# Side-chain edits in a minibinder against a DUF3572 domain-containing protein

The starting design is a 66-residue minibinder that lays two helices against a mostly helical face of its target, a DUF3572 domain-containing protein from Alphaproteobacteria.

Target sequence: MKQEQAEVIALQAITFISSEERALHGFLAQSGAGIDDLQSNLTDPAFLAGILDFLLSDESALLVFCEQAEIEPQLIVSARRALPGAENLWDG

Starting binder sequence: MLQFFKDLRSLIKAVKKRVIQIDKEDPGDVSQEQVDAVIALLDAFIAEAEIQIKILQKATGVPDNN

Folding the sequences together gives this model.
Amino acid sequence: MKQEQAEVIALQAITFISSEERALHGFLAQSGAGIDDLQSNLTDPAFLAGILDFLLSDESALLVFCEQAEIEPQLIVSARRALPGAENLWDG
Amino acid sequence: MLQFFKDLRSLIKAVKKRVIQIDKEDPGDVSQEQVDAVIALLDAFIAEAEIQIKILQKATGVPDNN
Repeated sequence: MKQEQAEVIALQAITFISSEERALHGFLAQSGAGIDDLQSNLTDPAFLAGILDFLLSDESALLVFCEQAEIEPQLIVSARRALPGAENLWDG
Repeated sequence: MLQFFKDLRSLIKAVKKRVIQIDKEDPGDVSQEQVDAVIALLDAFIAEAEIQIKILQKATGVPDNN
């Protein structure tokens, strides 16, 4: 998967999180960020990777997102690997 | 509450702009079908946020007299 496709998937994930009240509050609380910080970091692949990390840590939100976006969960993992910092996740 | 929806609207507009930019810069690397679906969702979200902003602005009267 190319990094550009992974970025679009992460942008879709931001949109989903923003529409999902629990997920939005959970992400903002976990990251310590405000909505402005989300907006400021949309071009930063490392930040977008963090969005996917949040979804991958929340199985319920991940499954809902994948269903709505019609993306297989495996593609979310592939997208995460195409973004910075994936090496930690692979080894466990 | 009003500032929250204003920030949300700005965020989603920025997301839309970024998706469009990625598609323009690397048109072969991103599915056009995926891009179109994402843009439609973002436009719907922007419209909903704008409705909430207008409701709250009228209720408070804070921004301006119209």

Helix 1 supplies most of the contacts. Binder F4 rests on target L24 and I35, binder L11 sits among target I14, I35, L38, Q39 and L42, and binder V15, R18 and V19 gather around target L11. Binder I22 and the following loop lie by target E4, while helix 2 runs past target Q12 and T15.

All structures and effects here are a model's predictions, plausible but untested by experiment. Edited positions are always the binder's, and each variant is compared with the parent, the best design up to that point.

1. Is the variant with D to M at position 7 and R to Y at position 18 worse at binding than the parent? Yes, it is predicted to be worse. In the parent, binder D7 touches target I35 near the like-charged D36, and binder R18 forms a salt bridge with target E7. The model cannot place the variant reliably, and neither edit can be singled out.

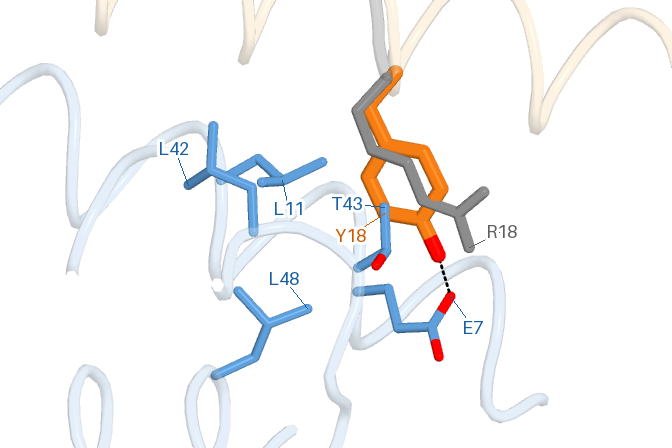
R to Y at position 18 near target E7, L11, L42 and T43, with the old side chain gray, the new one orange and target residues blue. Dashes in these pictures mark polar contacts in a single prediction; some don't hold up in repeat predictions, and the text doesn't count them.

2. What is the binding consequence of F to W at position 4? Predicted binding is about the same, and the parent stays. Binder F4 lies against target L24 and I35, whereas W4 keeps L24 and exchanges I35 for H25. The larger ring seems to make an even trade.

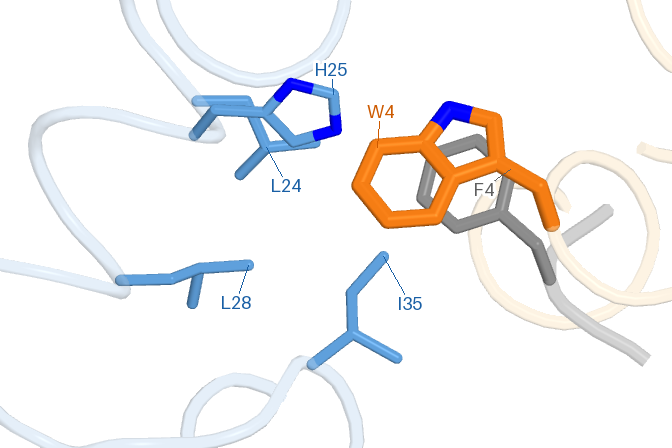
F to W at position 4, with target L24, H25, L28 and I35.

3. True or false: D to Y at position 29 would boost affinity? False; predicted affinity goes down. Binder D29, in the loop, touches target K2 and lies near the acidic E4. Tyrosine removes that like-charge pairing, yet the variant has no dependable pose. A bulky ring may suit this loop poorly.

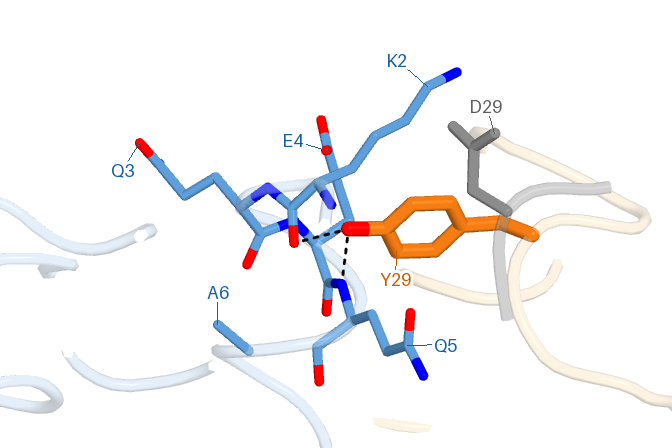
D to Y at position 29, beside the target stretch from K2 to A6.

4. Would L to S at position 11, with D to R at position 26, disrupt binding? Yes, modelled binding is severely disrupted. Binder L11 covers the largely nonpolar patch around target I14, I35, L38 and L42, and binder D26 sits against target E4. The variant's placement is uncertain. Small, polar serine probably leaves the patch uncovered, though the charge reversal may also contribute.

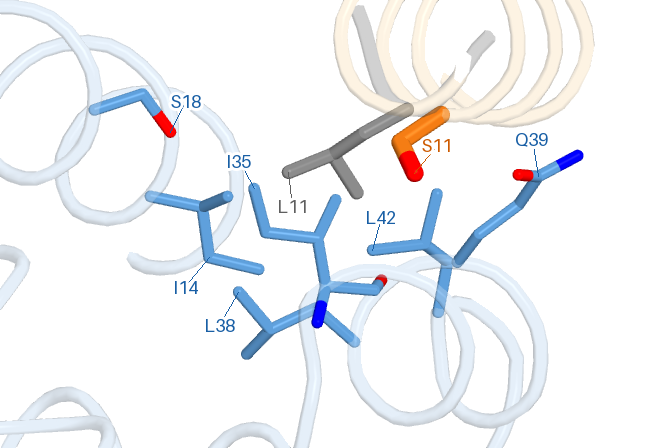
L to S at position 11, laid onto the parent's pose among target I14, I35, L38 and L42.

5. Does L to I at position 11 make a worse binder than the parent? No, it is predicted to be better, and it becomes the parent. Binder I11 keeps target L38 and Q39, gives up I14, I35 and L42, and reaches S18. Binder L8 also gains target S19, while binder F4 leaves target I35. Isoleucine branches closer to the backbone than leucine, so the gain may come from shape.

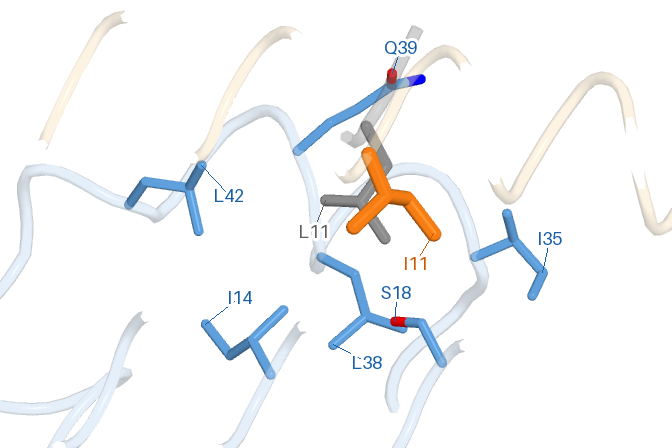
L to I at position 11, with target I14, S18, I35, L38, Q39 and L42.

6. What does V to S at position 19 do to binding? It reduces predicted binding. Binder V19 presses against target L11, which serine only grazes. Binder I11 picks up target I35, and binder R18 gains a hydrogen bond to the backbone of target L42, but these apparently cannot replace nonpolar cover for the leucine.

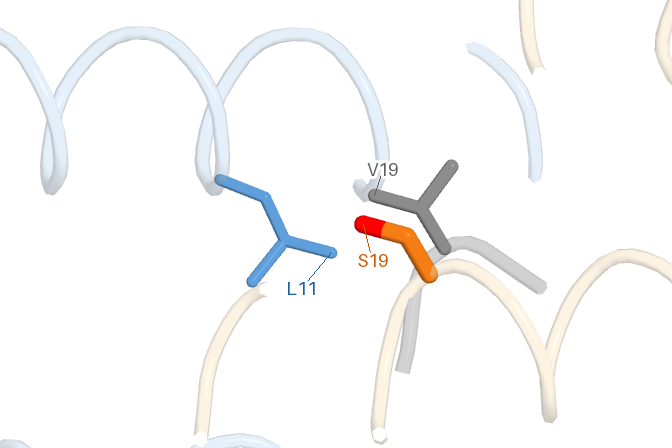
V to S at position 19, opposite target L11.

7. True or false: A to L at position 14, with V to A at position 19, would raise affinity? False; computed affinity falls. Binder L14 meets only target Q39, as alanine does, while binder A19 hardly reaches target L11. Among other shifts, binder V15 loses target I14. Together with variant 6, this suggests that position 19 needs enough bulk to reach its partner.

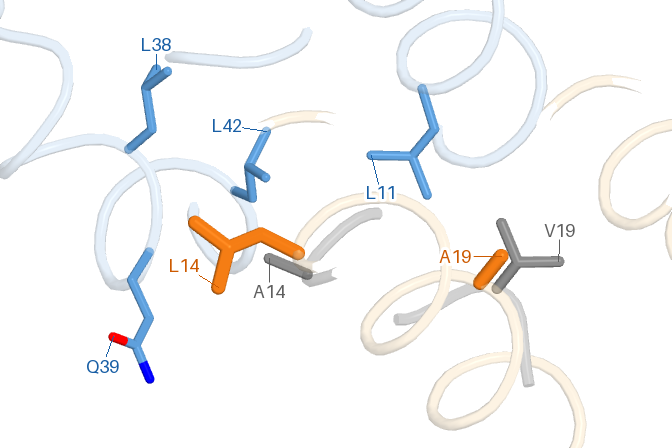
A to L at position 14 and V to A at position 19, with target L11, L38, Q39 and L42.

8. Would F to K at position 4, with I to H at position 22, disrupt binding? Yes, the predicted loss is large. In the parent, binder F4 rests on target E21 and L24, and binder I22 on target E4 and V8. No trustworthy pose emerges for the variant. Both edits put polar groups in place of nonpolar packing, which may loosen both ends of helix 1.

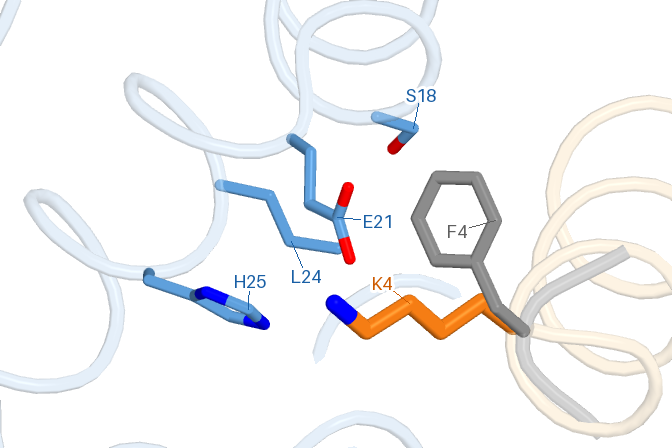
F to K at position 4, laid onto the parent's pose by target S18, E21, L24 and H25.

9. Is the variant with I to L at position 11 and I to H at position 22 a worse binder than the parent? Yes, it is predicted to be far worse. The first edit undoes variant 5, and the second replaces the side chain lying on target E4 and V8. The new contacts are uncertain, but since the starting design docks with leucine at position 11, suspicion also falls on histidine.

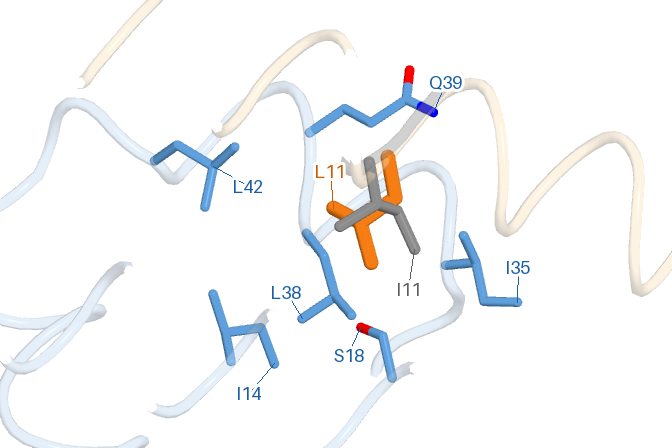
I to L at position 11, among target I14, S18, I35, L38, Q39 and L42.

10. How does binding respond to F to Y at position 4 with D to A at position 29? Predicted binding is enhanced, and both edits carry forward. Binder Y4 still lies on target E21 and L24, and adds hydrogen bonds to the backbone of target S18 and S19. Binder A29 loses target K2 but touches E4 without a repelling charge. Either change could account for the gain.

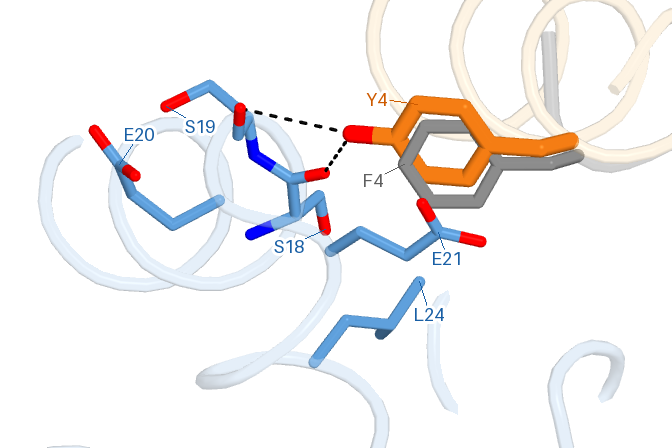
F to Y at position 4, with target S18, S19, E20, E21 and L24.

11. True or false: R to E at position 18, with L to M at position 42, would boost affinity? False; predicted affinity stays about level, so the parent stands. Binder E18 loses the salt bridge to target E7 but still contacts target L11, L42 and T43. Binder L42 rests on target T15, whereas M42 only brushes target L11 and T15. The salt bridge looks dispensable, unless other shifts offset its loss.

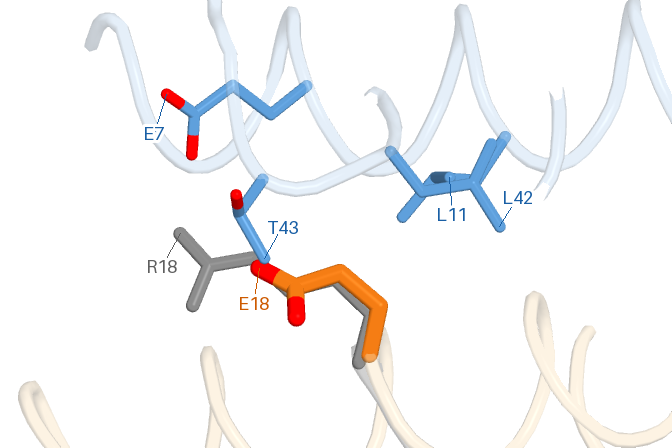
R to E at position 18, with target E7, L11, L42 and T43.

12. Would Y to A at position 4, with A to K at position 29, disrupt binding? Yes, computed binding drops sharply. Binder A4 has no lasting contact with the target, so the ring's packing and its hydrogen bonds are both gone. Binder K29 touches target E4 as alanine does, though binder V30 loses target Q5. The missing tyrosine is the likelier cause.

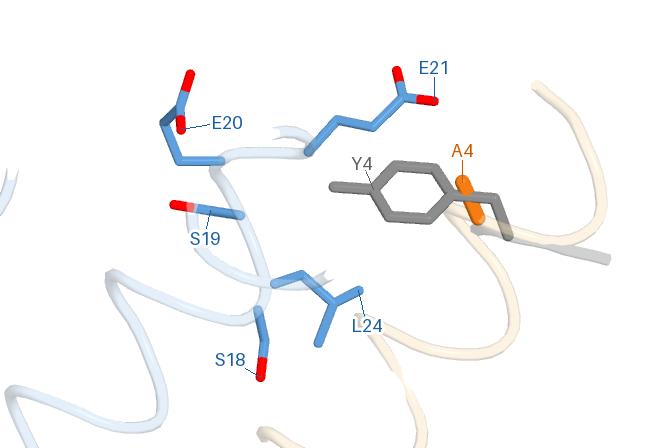
Y to A at position 4, beside target S18 to E21 and L24.

13. Does the variant with M to S at position 1 and F to L at position 45 bind worse than the parent? No, it is predicted to bind far better, and it becomes the parent. Binder M1 has no stable partner, whereas S1 hydrogen-bonds to target E21. Binder F45 lies on target T15 and S19, while L45 just skims T15. The new bond may help, as may shedding a bulky ring, but the two are not tested apart.

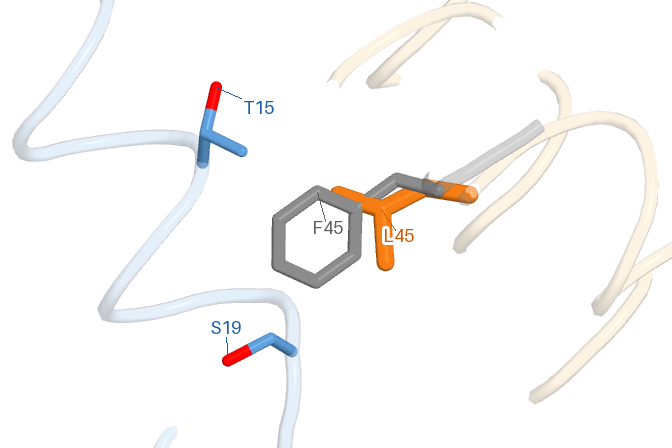
F to L at position 45, opposite target T15 and S19.

14. What is the binding consequence of S to P at position 31 with V to L at position 38? Modelled binding is essentially unaltered, and neither edit is kept. Binder S31 makes no regular contact, and P31 scarcely reaches target Q5. Binder L38 meets target Q12 just as valine does, so the extra carbon seems to add little.

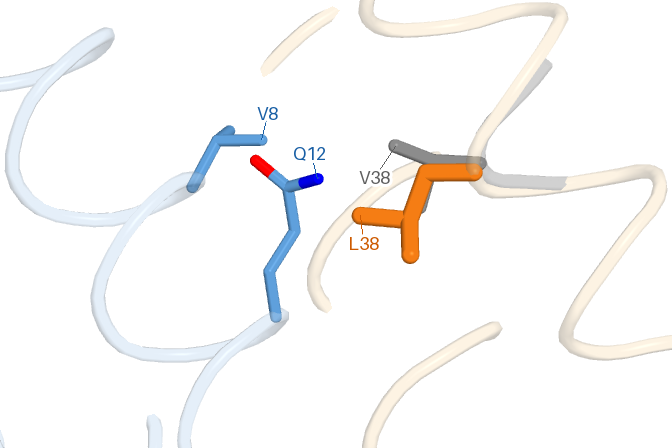
V to L at position 38, with target V8 and Q12.

15. True or false: V to L at position 38, with L to E at position 41, would increase affinity? False; expected affinity is about level, and the parent is retained. Binder L38 again keeps target Q12. Binder L41 has no persistent contact in this parent, and E41 only grazes target T15, which may be why a charge is tolerated there.

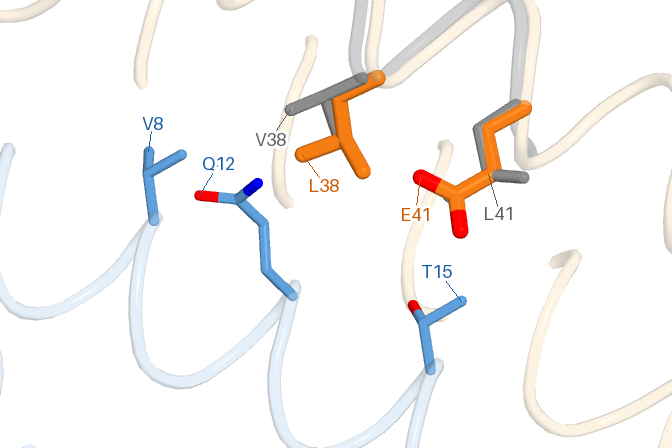
V to L at position 38 and L to E at position 41, with target V8, Q12 and T15.

16. Would Y to L at position 4, with I to N at position 11, disrupt binding? Yes, predicted binding is much weaker. In the parent, binder Y4 hydrogen-bonds to the backbone of target S18, S19 and E20, and binder I11 nestles against target S18, L24, I35 and L38. The variant cannot be docked with confidence. Leucine lacks the hydroxyl and asparagine brings an amide to a greasy patch, so both plausibly hurt.

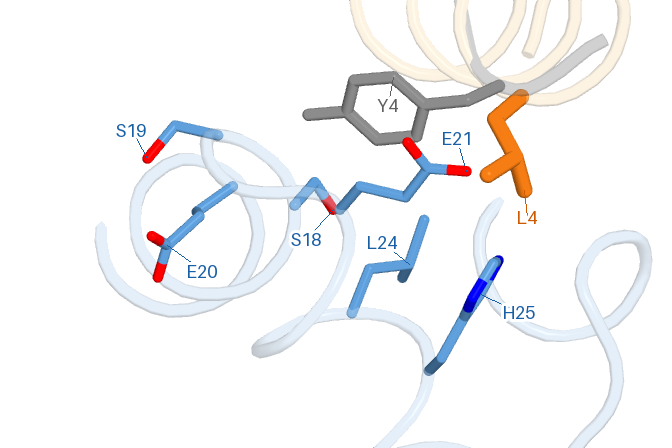
Y to L at position 4, laid onto the parent's pose near target S18 to E21, L24 and H25.

17. Is the variant with I to Y at position 12 and I to F at position 22 worse at binding than the parent? Yes, it is modelled as far worse. Binder Y12 keeps target T15 and adds S18 and a hydrogen bond to the S19 backbone. Binder F22 adds target E7 and L11 to E4 and V8. However, binder Y4 loses target L24 and its bonds to S18 and S19, suggesting that the added bulk unseats it.

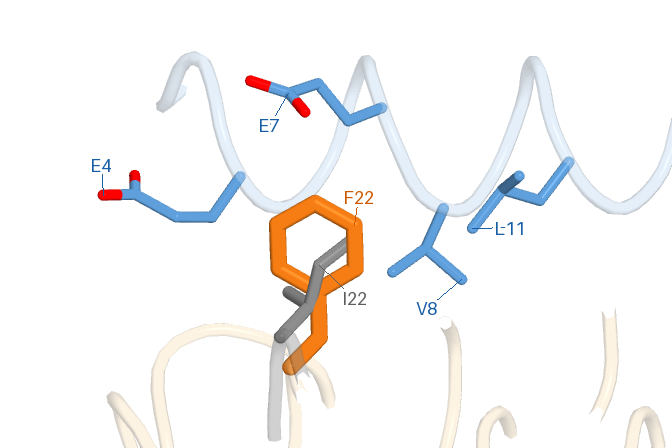
I to F at position 22, with target E4, E7, V8 and L11.

18. What happens to binding with D to S at position 26 and T to S at position 60? Predicted binding hardly changes, and the parent stays. Binder S26 replaces a like-charge pairing with a hydrogen bond to target E4, while position 60 has no steady partner with either residue. The contacts do not explain why this attractive exchange brings no gain.

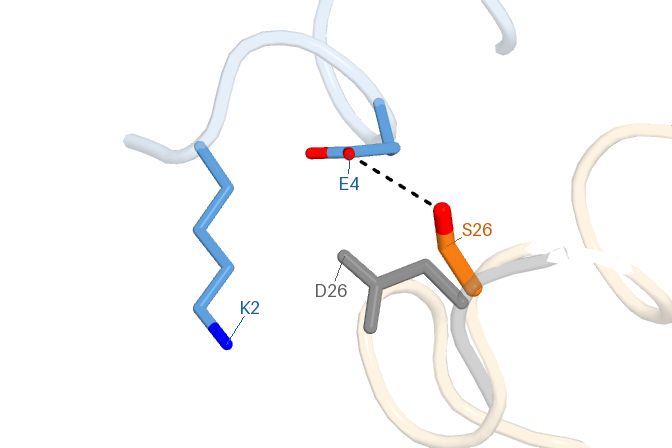
D to S at position 26, beside target K2 and E4.

19. True or false: I to Y at position 11, with V to H at position 38, would boost affinity? False; predicted affinity goes down. Binder Y11 loses target L24 but reaches I14 and L42, and hydrogen-bonds to target S18 and the I14 backbone. Binder H38 keeps target Q12, touches target L11 and bonds to T15. Meanwhile binder Y4 loses target E21 and its bonds to S18 and S19, a cost that may outweigh these additions.

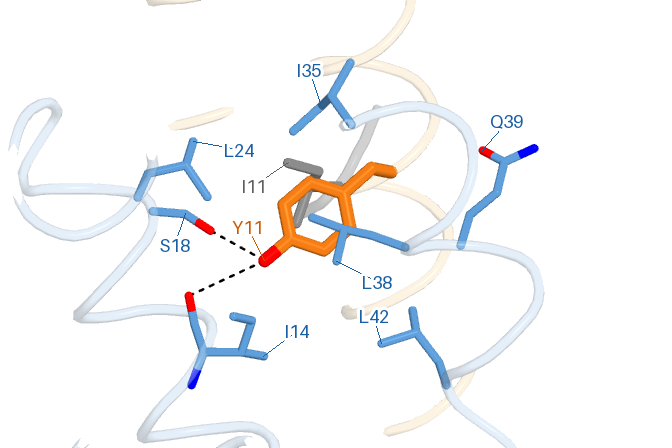
I to Y at position 11, among target I14, S18, L24, I35, L38 and L42.

The best design overall is variant 13, which is predicted to bind far better than the start and has a confidently modelled interface. It carries M to S at position 1, F to Y at position 4, L to I at position 11, D to A at position 29 and F to L at position 45.

Final binder sequence: SLQYFKDLRSIIKAVKKRVIQIDKEDPGAVSQEQVDAVIALLDALIAEAEIQIKILQKATGVPDNN

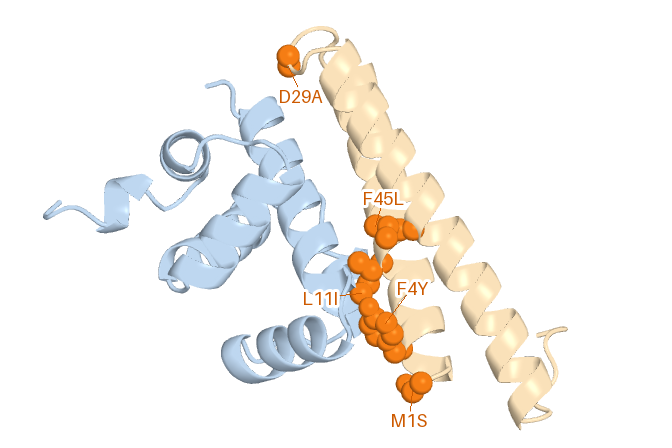
The whole final complex, with the target pale blue, the binder pale orange and side chains that differ from the start as orange spheres.

The predictions favor a binder whose first helix carries the interface. Position 4 does best with an aromatic ring against target L24, particularly a tyrosine that can also bond to the target backbone from S18 to E20. Position 11 favors isoleucine against target L24, I35 and L38, position 19 a nonpolar side chain such as valine that reaches target L11, and position 22 isoleucine against target E4 and V8. Serine at position 1, alanine at 29 and leucine at 45 belong to the favored combination, though each arrives with a second edit. Helix 2 adds support along target Q12 and T15, and binder positions 26, 31, 38, 41 and 42 accept some changes with little effect.

The predictions disfavor shrinking position 19 or placing tyrosine at 29. Variants that remove the ring at position 4, or put polar residues at 11 or 22, also fare poorly, although all carry paired edits. Extra contacts are no guarantee of stronger predicted binding: both variants that add rings and hydrogen bonds while dislodging binder Y4 fall below their parent.